Designing a nanobody against a bacterial HicB family protein

The target is a bacterial protein of the HicB family, or possibly one domain of it. The binder is a 120-residue nanobody, numbered sequentially along its chain instead of by an antibody scheme.

Target sequence: MMSKLPYHYTIIDISEGNEIGFKAVIPKFPKLHIMADSLSQLHDIVKKTIFTEIILYKKKRIPIPKPDLQKYSGRFVLRVRPEVHEKLAQLSEAKGTSLNHYLNRLIEDQIMS

Starting nanobody: QVQLQESGGGLVQPGGSLRLSCAASGLIFDDYLPSWYRQAPGKERELVATTGHEFIGPQYADSVKGRFTISRDNAKNTVSLQMNSLKPEDTAVYYCNLVDVTTLDGREYWGQGTQVTVSS

Here is the predicted structure of the unmutated complex.
Amino acid sequence: MMSKLPYHYTIIDISEGNEIGFKAVIPKFPKLHIMADSLSQLHDIVKKTIFTEIILYKKKRIPIPKPDLQKYSGRFVLRVRPEVHEKLAQLSEAKGTSLNHYLNRLIEDQIMS
Amino acid sequence: QVQLQESGGGLVQPGGSLRLSCAASGLIFDDYLPSWYRQAPGKERELVATTGHEFIGPQYADSVKGRFTISRDNAKNTVSLQMNSLKPEDTAVYYCNLVDVTTLDGREYWGQGTQVTVSS
Repeated sequence: MMSKLPYHYTIIDISEGNEIGFKAVIPKFPKLHIMADSLSQLHDIVKKTIFTEIILYKKKRIPIPKPDLQKYSGRFVLRVRPEVHEKLAQLSEAKGTSLNHYLNRLIEDQIMS
Repeated sequence: QVQLQESGGGLVQPGGSLRLSCAASGLIFDDYLPSWYRQAPGKERELVATTGHEFIGPQYADSVKGRFTISRDNAKNTVSLQMNSLKPEDTAVYYCNLVDVTTLDGREYWGQGTQVTVSS
């Protein structure tokens, strides 16, 4: 049982109107364009797809990309729609905090039980 | 108990067609990556086709592109290889291969093989 994913990825909100969507971009596997309707689904799909890609590389005798460092730096790229960026900026300003700090609070609230 | 059963092999004339099938039991088929391999006498086993995943799709050896088509049917737990325009060079034992894509270990299963012979 593996408790961690060996490659980093970036999450992009691709929601349009009432349709919620997220995209993952994985720097070590740049050809993959993984999408899901929720963040939890996205994580599950990313994991399965990366394992499949590793297997495909082995079958084709292509060198497998070096896994990212075991320690996570806490730094990654998140891309959001311009209107989401604007709303986050307005909310963080209203709270008297940086955009980064505000977003960290939101993420922690969502993923920490 | 995991079991793979290939079928559809046989003797065929050059230019003919065969459809290979591999039925799987004792596993969650959707968790596996299906592939077909072949091995001619005195040669190494080589990848012929793999289904890939929904983001990249099927992939083929250069020698069979445009002639062979791999497909999977998750409802029937089967993977098939449609082989058209067969050549004597396609003569080999064909093996079904499944690899678990839910873990890094990549546990795999192989069928017993089915003979395909292309001769005039």

The target's site centers on a helical stretch from Ile45 to Lys60, bordered by loop residues such as Pro6, Leu32, Ile34 and Arg61. All structures and outcomes here are computed, and none is measured. Each round makes replacements in the parent sequence, the best nanobody so far, and is judged against it.

1. What happens with aspartate in place of Thr50 and serine in place of Val99? The pair is predicted to improve binding and becomes the parent sequence. Asp50, in CDR2, keeps threonine's contact with target Leu56 and adds a salt bridge to Lys60. Ser99, in CDR3, stays against target Ile55 and adds a hydrogen bond to Lys59. The binder's Glu108 also pairs with Lys59, though its Asp31 loses a salt bridge to Lys48. Oxygen-bearing side chains plausibly suit these lysines, but neither replacement can be credited alone.

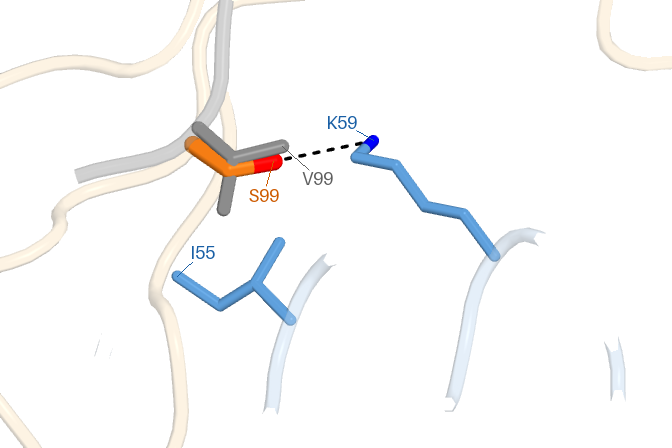
Serine in place of Val99 near target Ile55 and Lys59, with the old side chain gray, the new one orange and target residues blue. Here and below, any dashes link polar atoms that lie close in one sampled model; the description keeps to bonds found in a majority of the models.

2. How does the nanobody fare with threonine in place of Ile56 and isoleucine in place of Val101? Binding is predicted to diminish sharply, and the parent stays. Ile56 only grazes target Leu32 and Glu53, while Val101 rests against target Lys48, Thr52 and Ile55. The variant cannot be placed reliably, so lost hydrophobic surface at 56 and crowding at 101 are only possibilities.

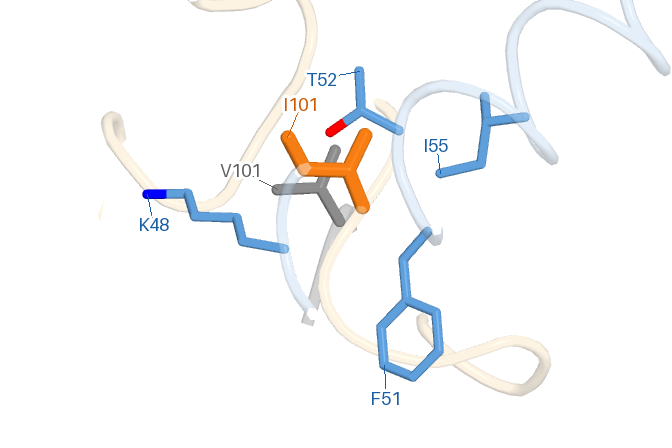
Isoleucine in place of Val101, overlaid on the parent's pose near target Lys48, Phe51, Thr52 and Ile55.

3. What about tyrosine in place of Phe55 and threonine in place of Val101? Predicted binding is essentially unchanged, so neither is kept. Tyr55 preserves the CDR2 ring's contacts with target His33, Ile34, Ile45 and Thr49. Thr101 holds on to target Ile55 but lets go of Lys48 and Thr52. Similar shapes may explain why the added hydroxyls are tolerated.

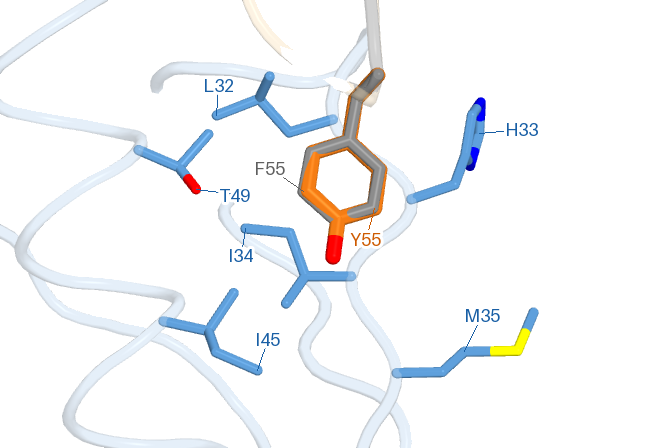
Tyrosine in place of Phe55 beside target His33, Ile34, Ile45 and Thr49.

4. What follows from asparagine in place of Asp31 and serine in place of Thr102? The calculation strongly disfavors them, and both are dropped. In the parent, CDR1's Asp31 brushes target Lys48, and Thr102 makes a backbone hydrogen bond with target Ser3. Serine could make that bond too, so these contacts do not explain why the variant lacks a dependable pose.

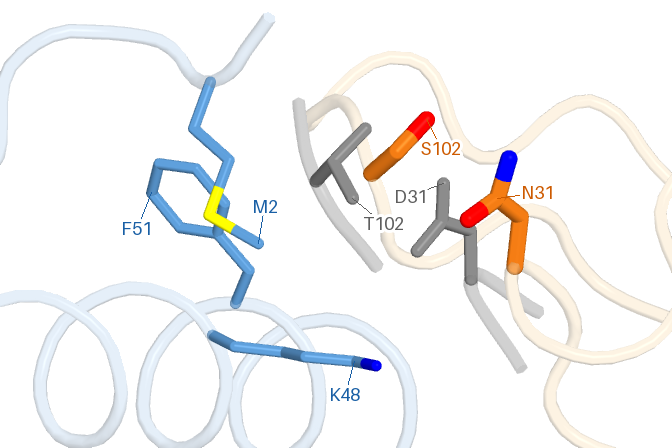
Serine in place of Thr102 and asparagine in place of Asp31, with target Met2, Lys48 and Phe51.

5. What is the effect of serine in place of Asp30 and tyrosine in place of Ser99? It is computed to be highly unfavorable, and the parent stands. Asp30 binds target Lys48 through a backbone hydrogen bond, while Ser99 sits against target Ile55 and Lys59. No trustworthy pose emerges, perhaps because a ring is too large for serine's spot.

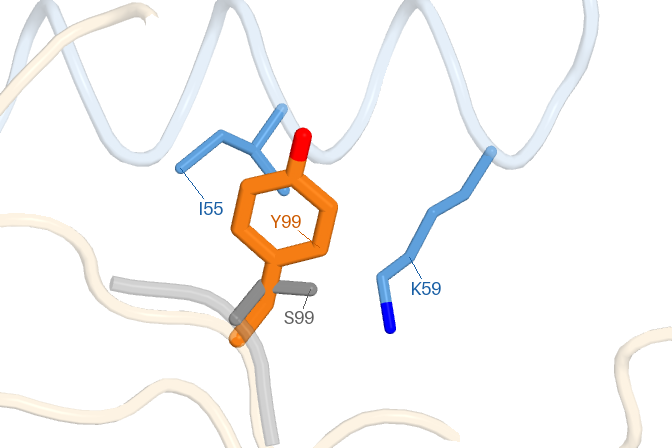
Tyrosine in place of Ser99 near target Ile55 and Lys59.

6. And with lysine in place of Ser99 and isoleucine in place of Thr103? These are predicted to impair binding severely and are discarded. Thr103 has only slight contact with target Ser3 and Phe51. The new pose is uncertain, but lysine would put a long, positive side chain where serine hydrogen-bonds to target Lys59, a plausible mismatch.

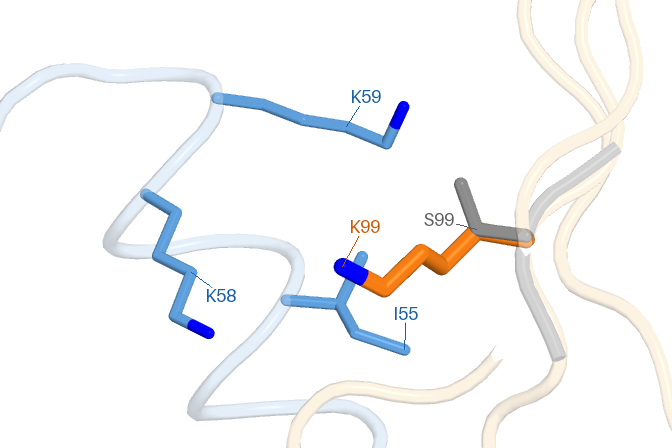
Lysine in place of Ser99, overlaid on the parent's pose near target Ile55, Lys58 and Lys59.

7. How do glutamine in place of Val101 and lysine in place of Asp105 perform? They are heavily disfavored by the calculation and left behind. With no reliable pose, only the parent offers clues: glutamine may be too long for valine's seat on the helix, and lysine may repel target Lys58, which Asp105 skims.

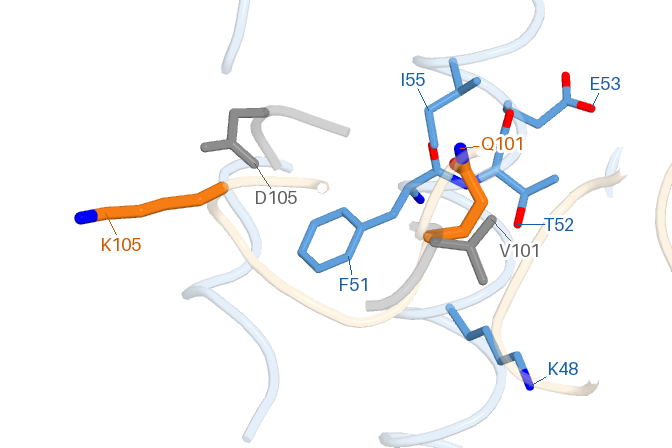
Glutamine in place of Val101 and lysine in place of Asp105, overlaid on the parent's pose with target Lys48, Phe51, Thr52 and Ile55.

8. What comes of glycine in place of His53, threonine in place of Val101 and glutamate in place of Asp105? The set is predicted to diminish binding greatly and is rejected. The binder's His53 lies against target Thr49 and Thr52 and hydrogen-bonds to Glu53. Since Thr101 was tolerated in round 3 and glutamate keeps the charge at 105, removing that histidine side chain is the likeliest cause, though the pose is unresolved.

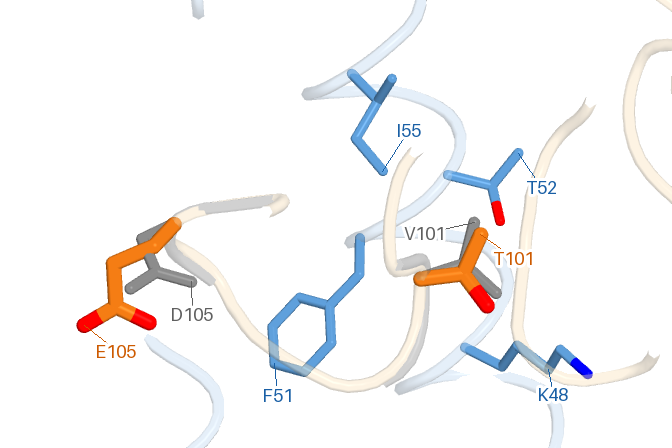
Threonine in place of Val101 and glutamate in place of Asp105, with target Lys48, Phe51, Thr52 and Ile55.

9. What do aspartate in place of Gln59 and methionine in place of Leu104 bring? Together they are predicted to boost binding, and both enter the parent sequence. In CDR2, Asp59 turns a hydrogen bond with target Lys60 into a salt bridge. In CDR3, Met104 retains leucine's contacts with target Pro6 and Phe51, reaches Ile54 and gains a backbone hydrogen bond to Lys58. Its flexible chain may fit this hydrophobic patch better. The binder's Asp31 also regains its salt bridge to Lys48.

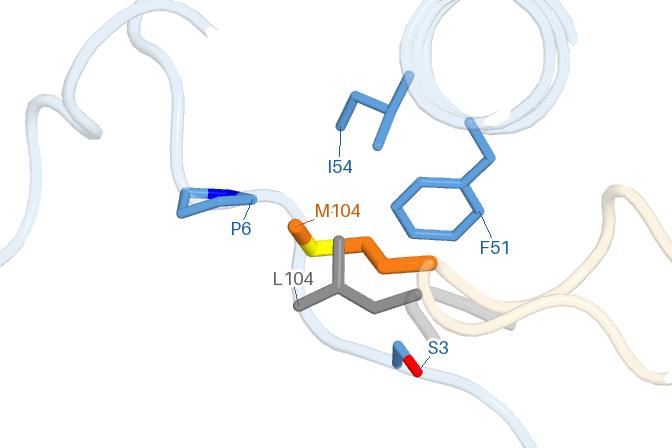
Methionine in place of Leu104 beside target Pro6, Phe51 and Ile54.

10. What results from glutamine in place of Asp50 and proline in place of Thr102? The change is computed to be very unfavorable, so the parent remains. Glutamine cannot supply Asp50's salt bridge to target Lys60. Proline might distort CDR3 where Thr102 lightly meets Phe51 and the target's first residues. Without a credible pose, either could be responsible.

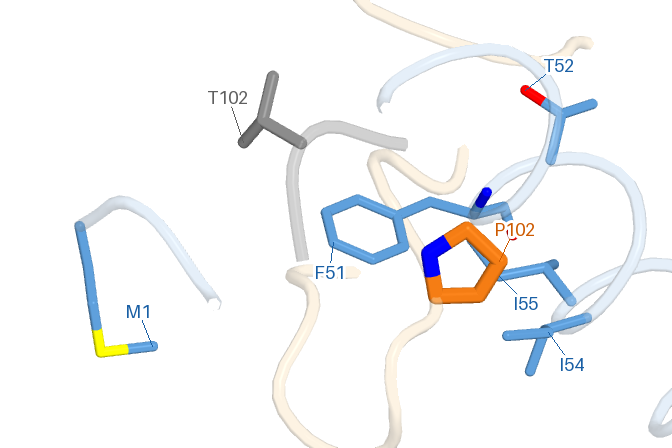
Proline in place of Thr102, overlaid on the parent's pose near target Met1, Phe51 and Ile55.

11. How does the design respond to asparagine in place of Asp31, asparagine in place of His53 and proline in place of Gly57? The calculation favors the combination, which becomes the parent sequence. Asn31 trades a salt bridge with target Lys48 for a hydrogen bond, and Asp30 loses its backbone bond there. Asn53 exchanges histidine's contacts for a hydrogen bond to target Thr49, while the binder's Ile56 settles against Thr49, Thr52 and Glu53. Position 57 has no lasting target contact before or after, but proline may stiffen CDR2. Asn31 is evidently acceptable here, despite round 4.

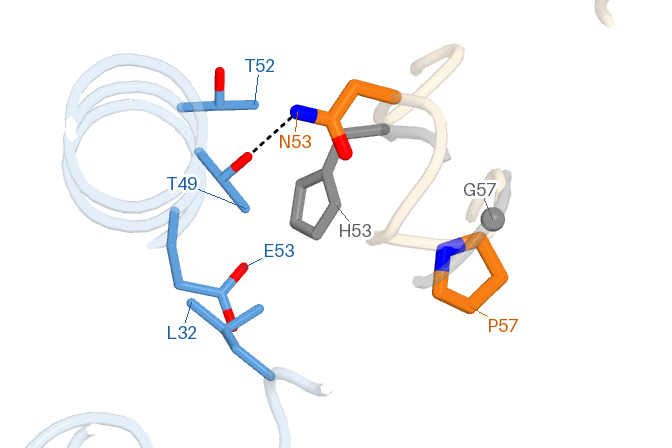
Asparagine in place of His53 and proline in place of Gly57, with target Leu32, Thr49, Thr52 and Glu53.

12. What happens with threonine in place of Ile56 and tyrosine in place of Thr102? Binding is predicted to be badly impaired, and neither is retained. Ile56 now bridges target Leu32 and the helix, a surface threonine probably covers less well. Tyrosine adds bulk where Thr102 just reaches target Met2 and Phe51. The variant's pose is too uncertain to separate these effects.

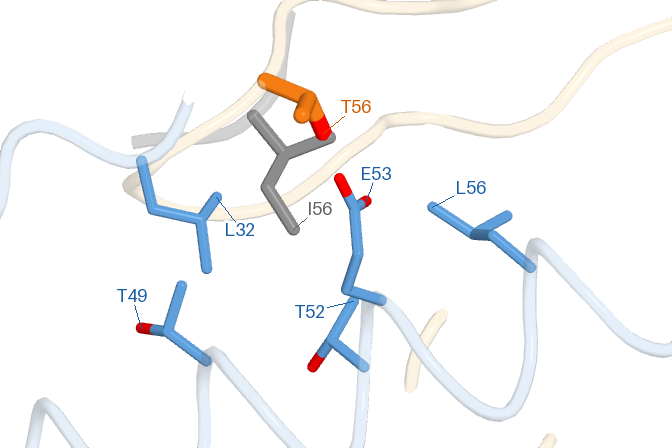
Threonine in place of Ile56, overlaid on the parent's pose near target Leu32, Thr49, Thr52 and Glu53.

13. What about valine in place of Leu33 and isoleucine in place of Val101? The calculation disfavors them by a wide margin, and the parent holds. Val33, in CDR1, still meets target Thr52 and Leu56, and Ile101 adds Lys48 to valine's contacts. Yet hydrogen bonds from binder Asn31 to target Lys48 and from framework Tyr37 to target Lys59 disappear. Small changes in shape may shift the nanobody enough to break them.

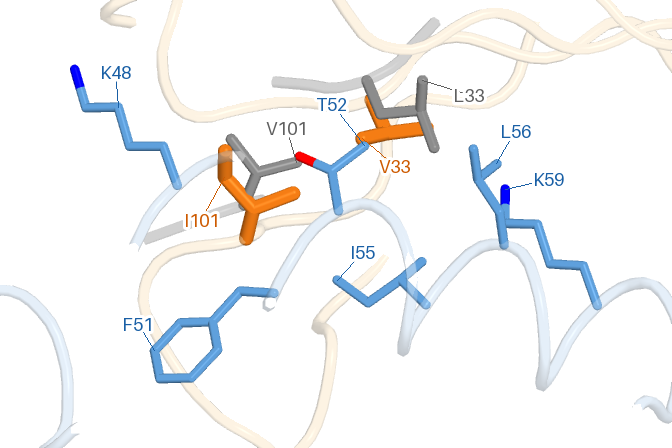
Isoleucine in place of Val101 and valine in place of Leu33, with target Lys48, Thr52, Ile55 and Leu56.

14. What is the outcome of valine in place of Ser35, alanine in place of Asp59 and glycine in place of Asp105? Predicted binding stays about level, and none is adopted. Val35, in CDR1, meets target Lys59 more fully than serine does, Ala59 gives up the salt bridge to target Lys60, and position 105 remains marginal. Gain and loss may cancel, or that bridge may matter little while Asp50 supplies another.

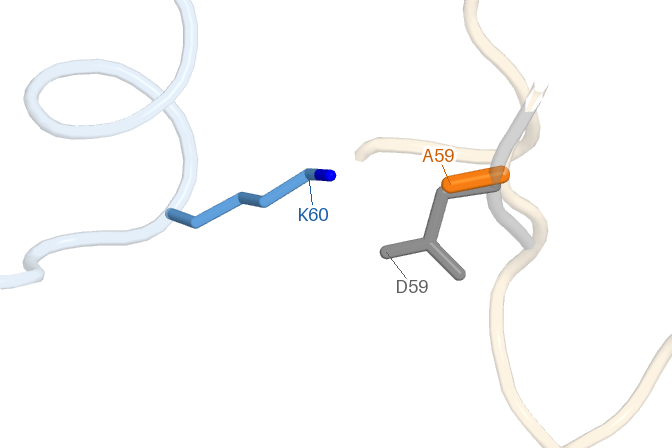
Alanine in place of Asp59 near target Lys60.

15. How do methionine in place of Ile56 and leucine in place of Asp100 fare? They are predicted to diminish binding markedly and are set aside. No convincing pose is found. Methionine is hydrophobic too, so isoleucine's branched shape may matter against target Leu32 and the helix. Alternatively, Asp100, which hardly reaches target Ile55, may support CDR3's shape.

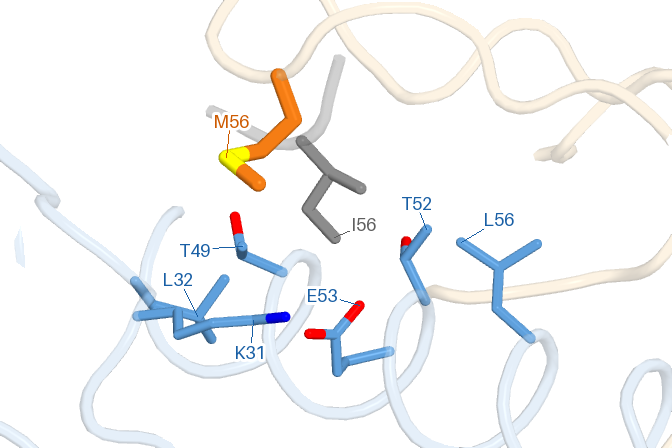
Methionine in place of Ile56, overlaid on the parent's pose near target Leu32, Thr49, Thr52 and Glu53.

16. What do lysine in place of Phe55 and methionine in place of Thr103 do? The pair is computed to be strongly unfavorable and goes no further. Phe55 nestles against target Ile34 and Ile45, whereas Thr103 only brushes Phe51 and Ile55. The pose is unreliable, but with tyrosine tolerated earlier, a charge on those isoleucines is the natural suspect.

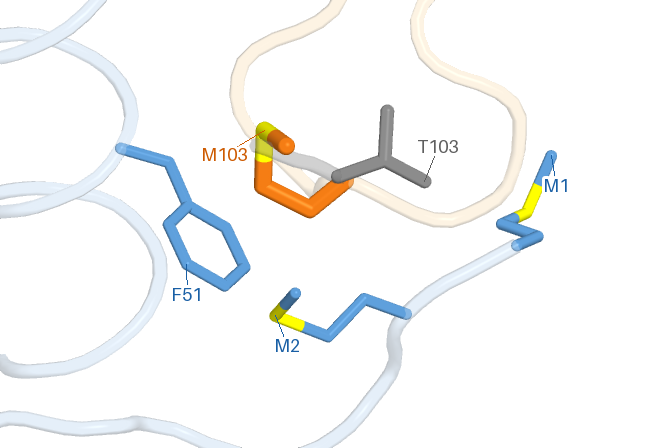
Methionine in place of Thr103, overlaid on the parent's pose near target Met1, Met2 and Phe51.

17. And alanine in place of Val101 with arginine in place of Gly106? These are predicted to impair binding greatly, leaving the parent as it is. Ala101 keeps only a faint hold on target Thr52 and Ile55. Glycine at 106 scarcely meets the target, but arginine brings positive charge close to its Lys58. The binder's Asp50 switches from target Lys60 to Lys59, and its Asn97 loses a hydrogen bond to Lys59. Looser packing and repulsion probably both contribute.

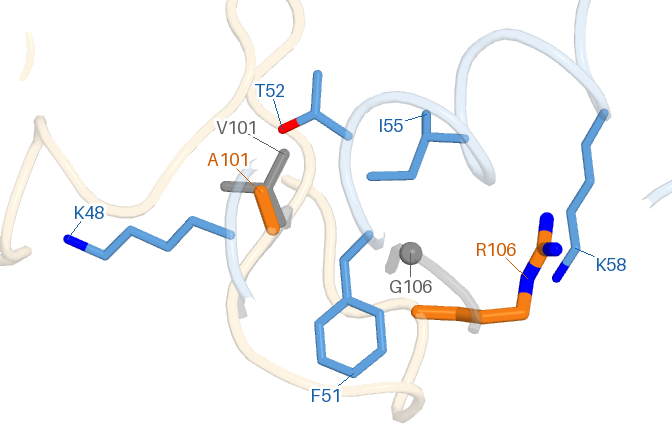
Alanine in place of Val101 and arginine in place of Gly106, with target Thr52, Ile55 and Lys58.

18. What follows from phenylalanine in place of Ser35 and glutamate in place of Asp105? The calculation is largely indifferent, and the parent is kept. Phe35 spreads over target Ile55, Leu56 and Lys59, but the binder's Asn97 and Ser99 lose their hydrogen bonds to that lysine. Glu105 stays peripheral. The new packing seems only to offset the lost bonds.

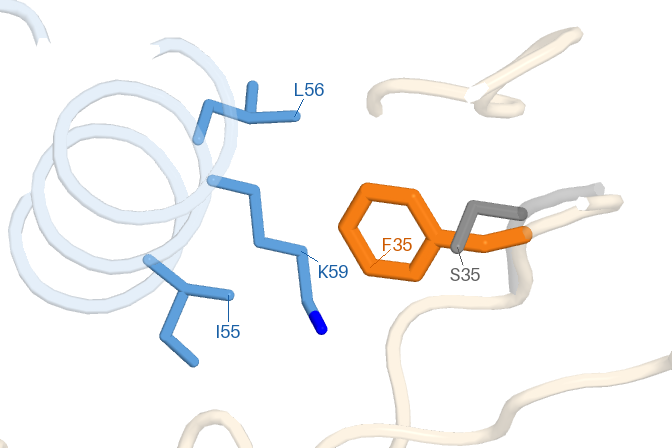
Phenylalanine in place of Ser35 beside target Ile55, Leu56 and Lys59.

19. What is the effect of threonine in place of Ile56 and serine in place of Thr103? Both are discarded, as they are predicted to diminish binding steeply. Thr56 loses target Thr49 and Thr52 and only grazes Leu32 and Glu53. The binder's Asn53 moves against Thr52 and loses its hydrogen bond to Thr49. Position 103 remains marginal, which points toward the smaller side chain at 56.

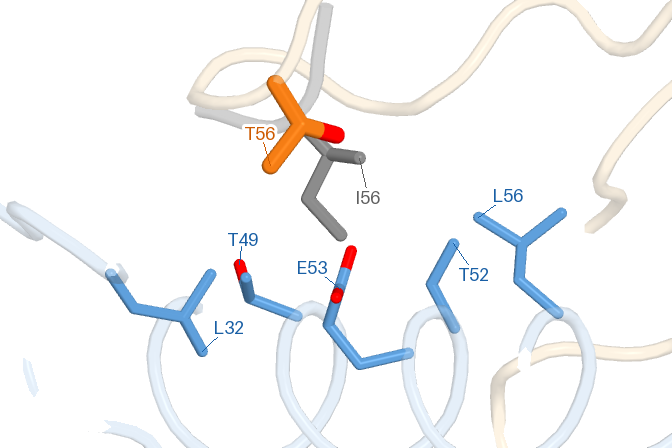
Threonine in place of Ile56 near target Leu32, Thr49, Thr52 and Glu53.

The best design is the one from round 11, carrying Asn31, Asp50, Asn53, Pro57, Asp59, Ser99 and Met104. It is predicted to improve binding greatly over the starting nanobody, with a confidently modelled interface.

Final nanobody: QVQLQESGGGLVQPGGSLRLSCAASGLIFDNYLPSWYRQAPGKERELVADTGNEFIPPDYADSVKGRFTISRDNAKNTVSLQMNSLKPEDTAVYYCNLSDVTTMDGREYWGQGTQVTVSS

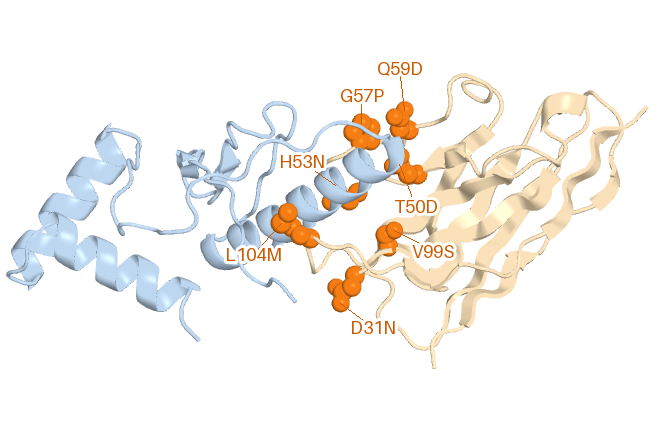
The final complex, with the target pale blue, the binder pale orange and side chains that differ from the start as orange spheres.

The predictions favor acidic and neutral polar partners for this target's positive residues. The binder's Asp50 and, less essentially, Asp59 meet target Lys60. Its Tyr37, Asn97, Ser99 and Glu108 surround target Lys59, while its Glu44 pairs with Arg61 and its Asn31 with Lys48.

They also favor closely fitted hydrophobic side chains on the binder: leucine at 33 and valine at 101 against the helix, an aromatic ring at 55 against target Ile34 and Ile45, isoleucine at 56 beside target Leu32, and methionine at 104 against target Pro6, Phe51 and Ile54. Asparagine at 53 supplies a hydrogen bond to target Thr49, and positions 35 and 105 allow some variety.

The calculations argue against positive charge near the target's lysines or at binder position 55, bulk at 99, a change of size at 101, and replacing Ile56, Thr102 or Thr103. Because replacements always come in groups, each of these preferences is an inference.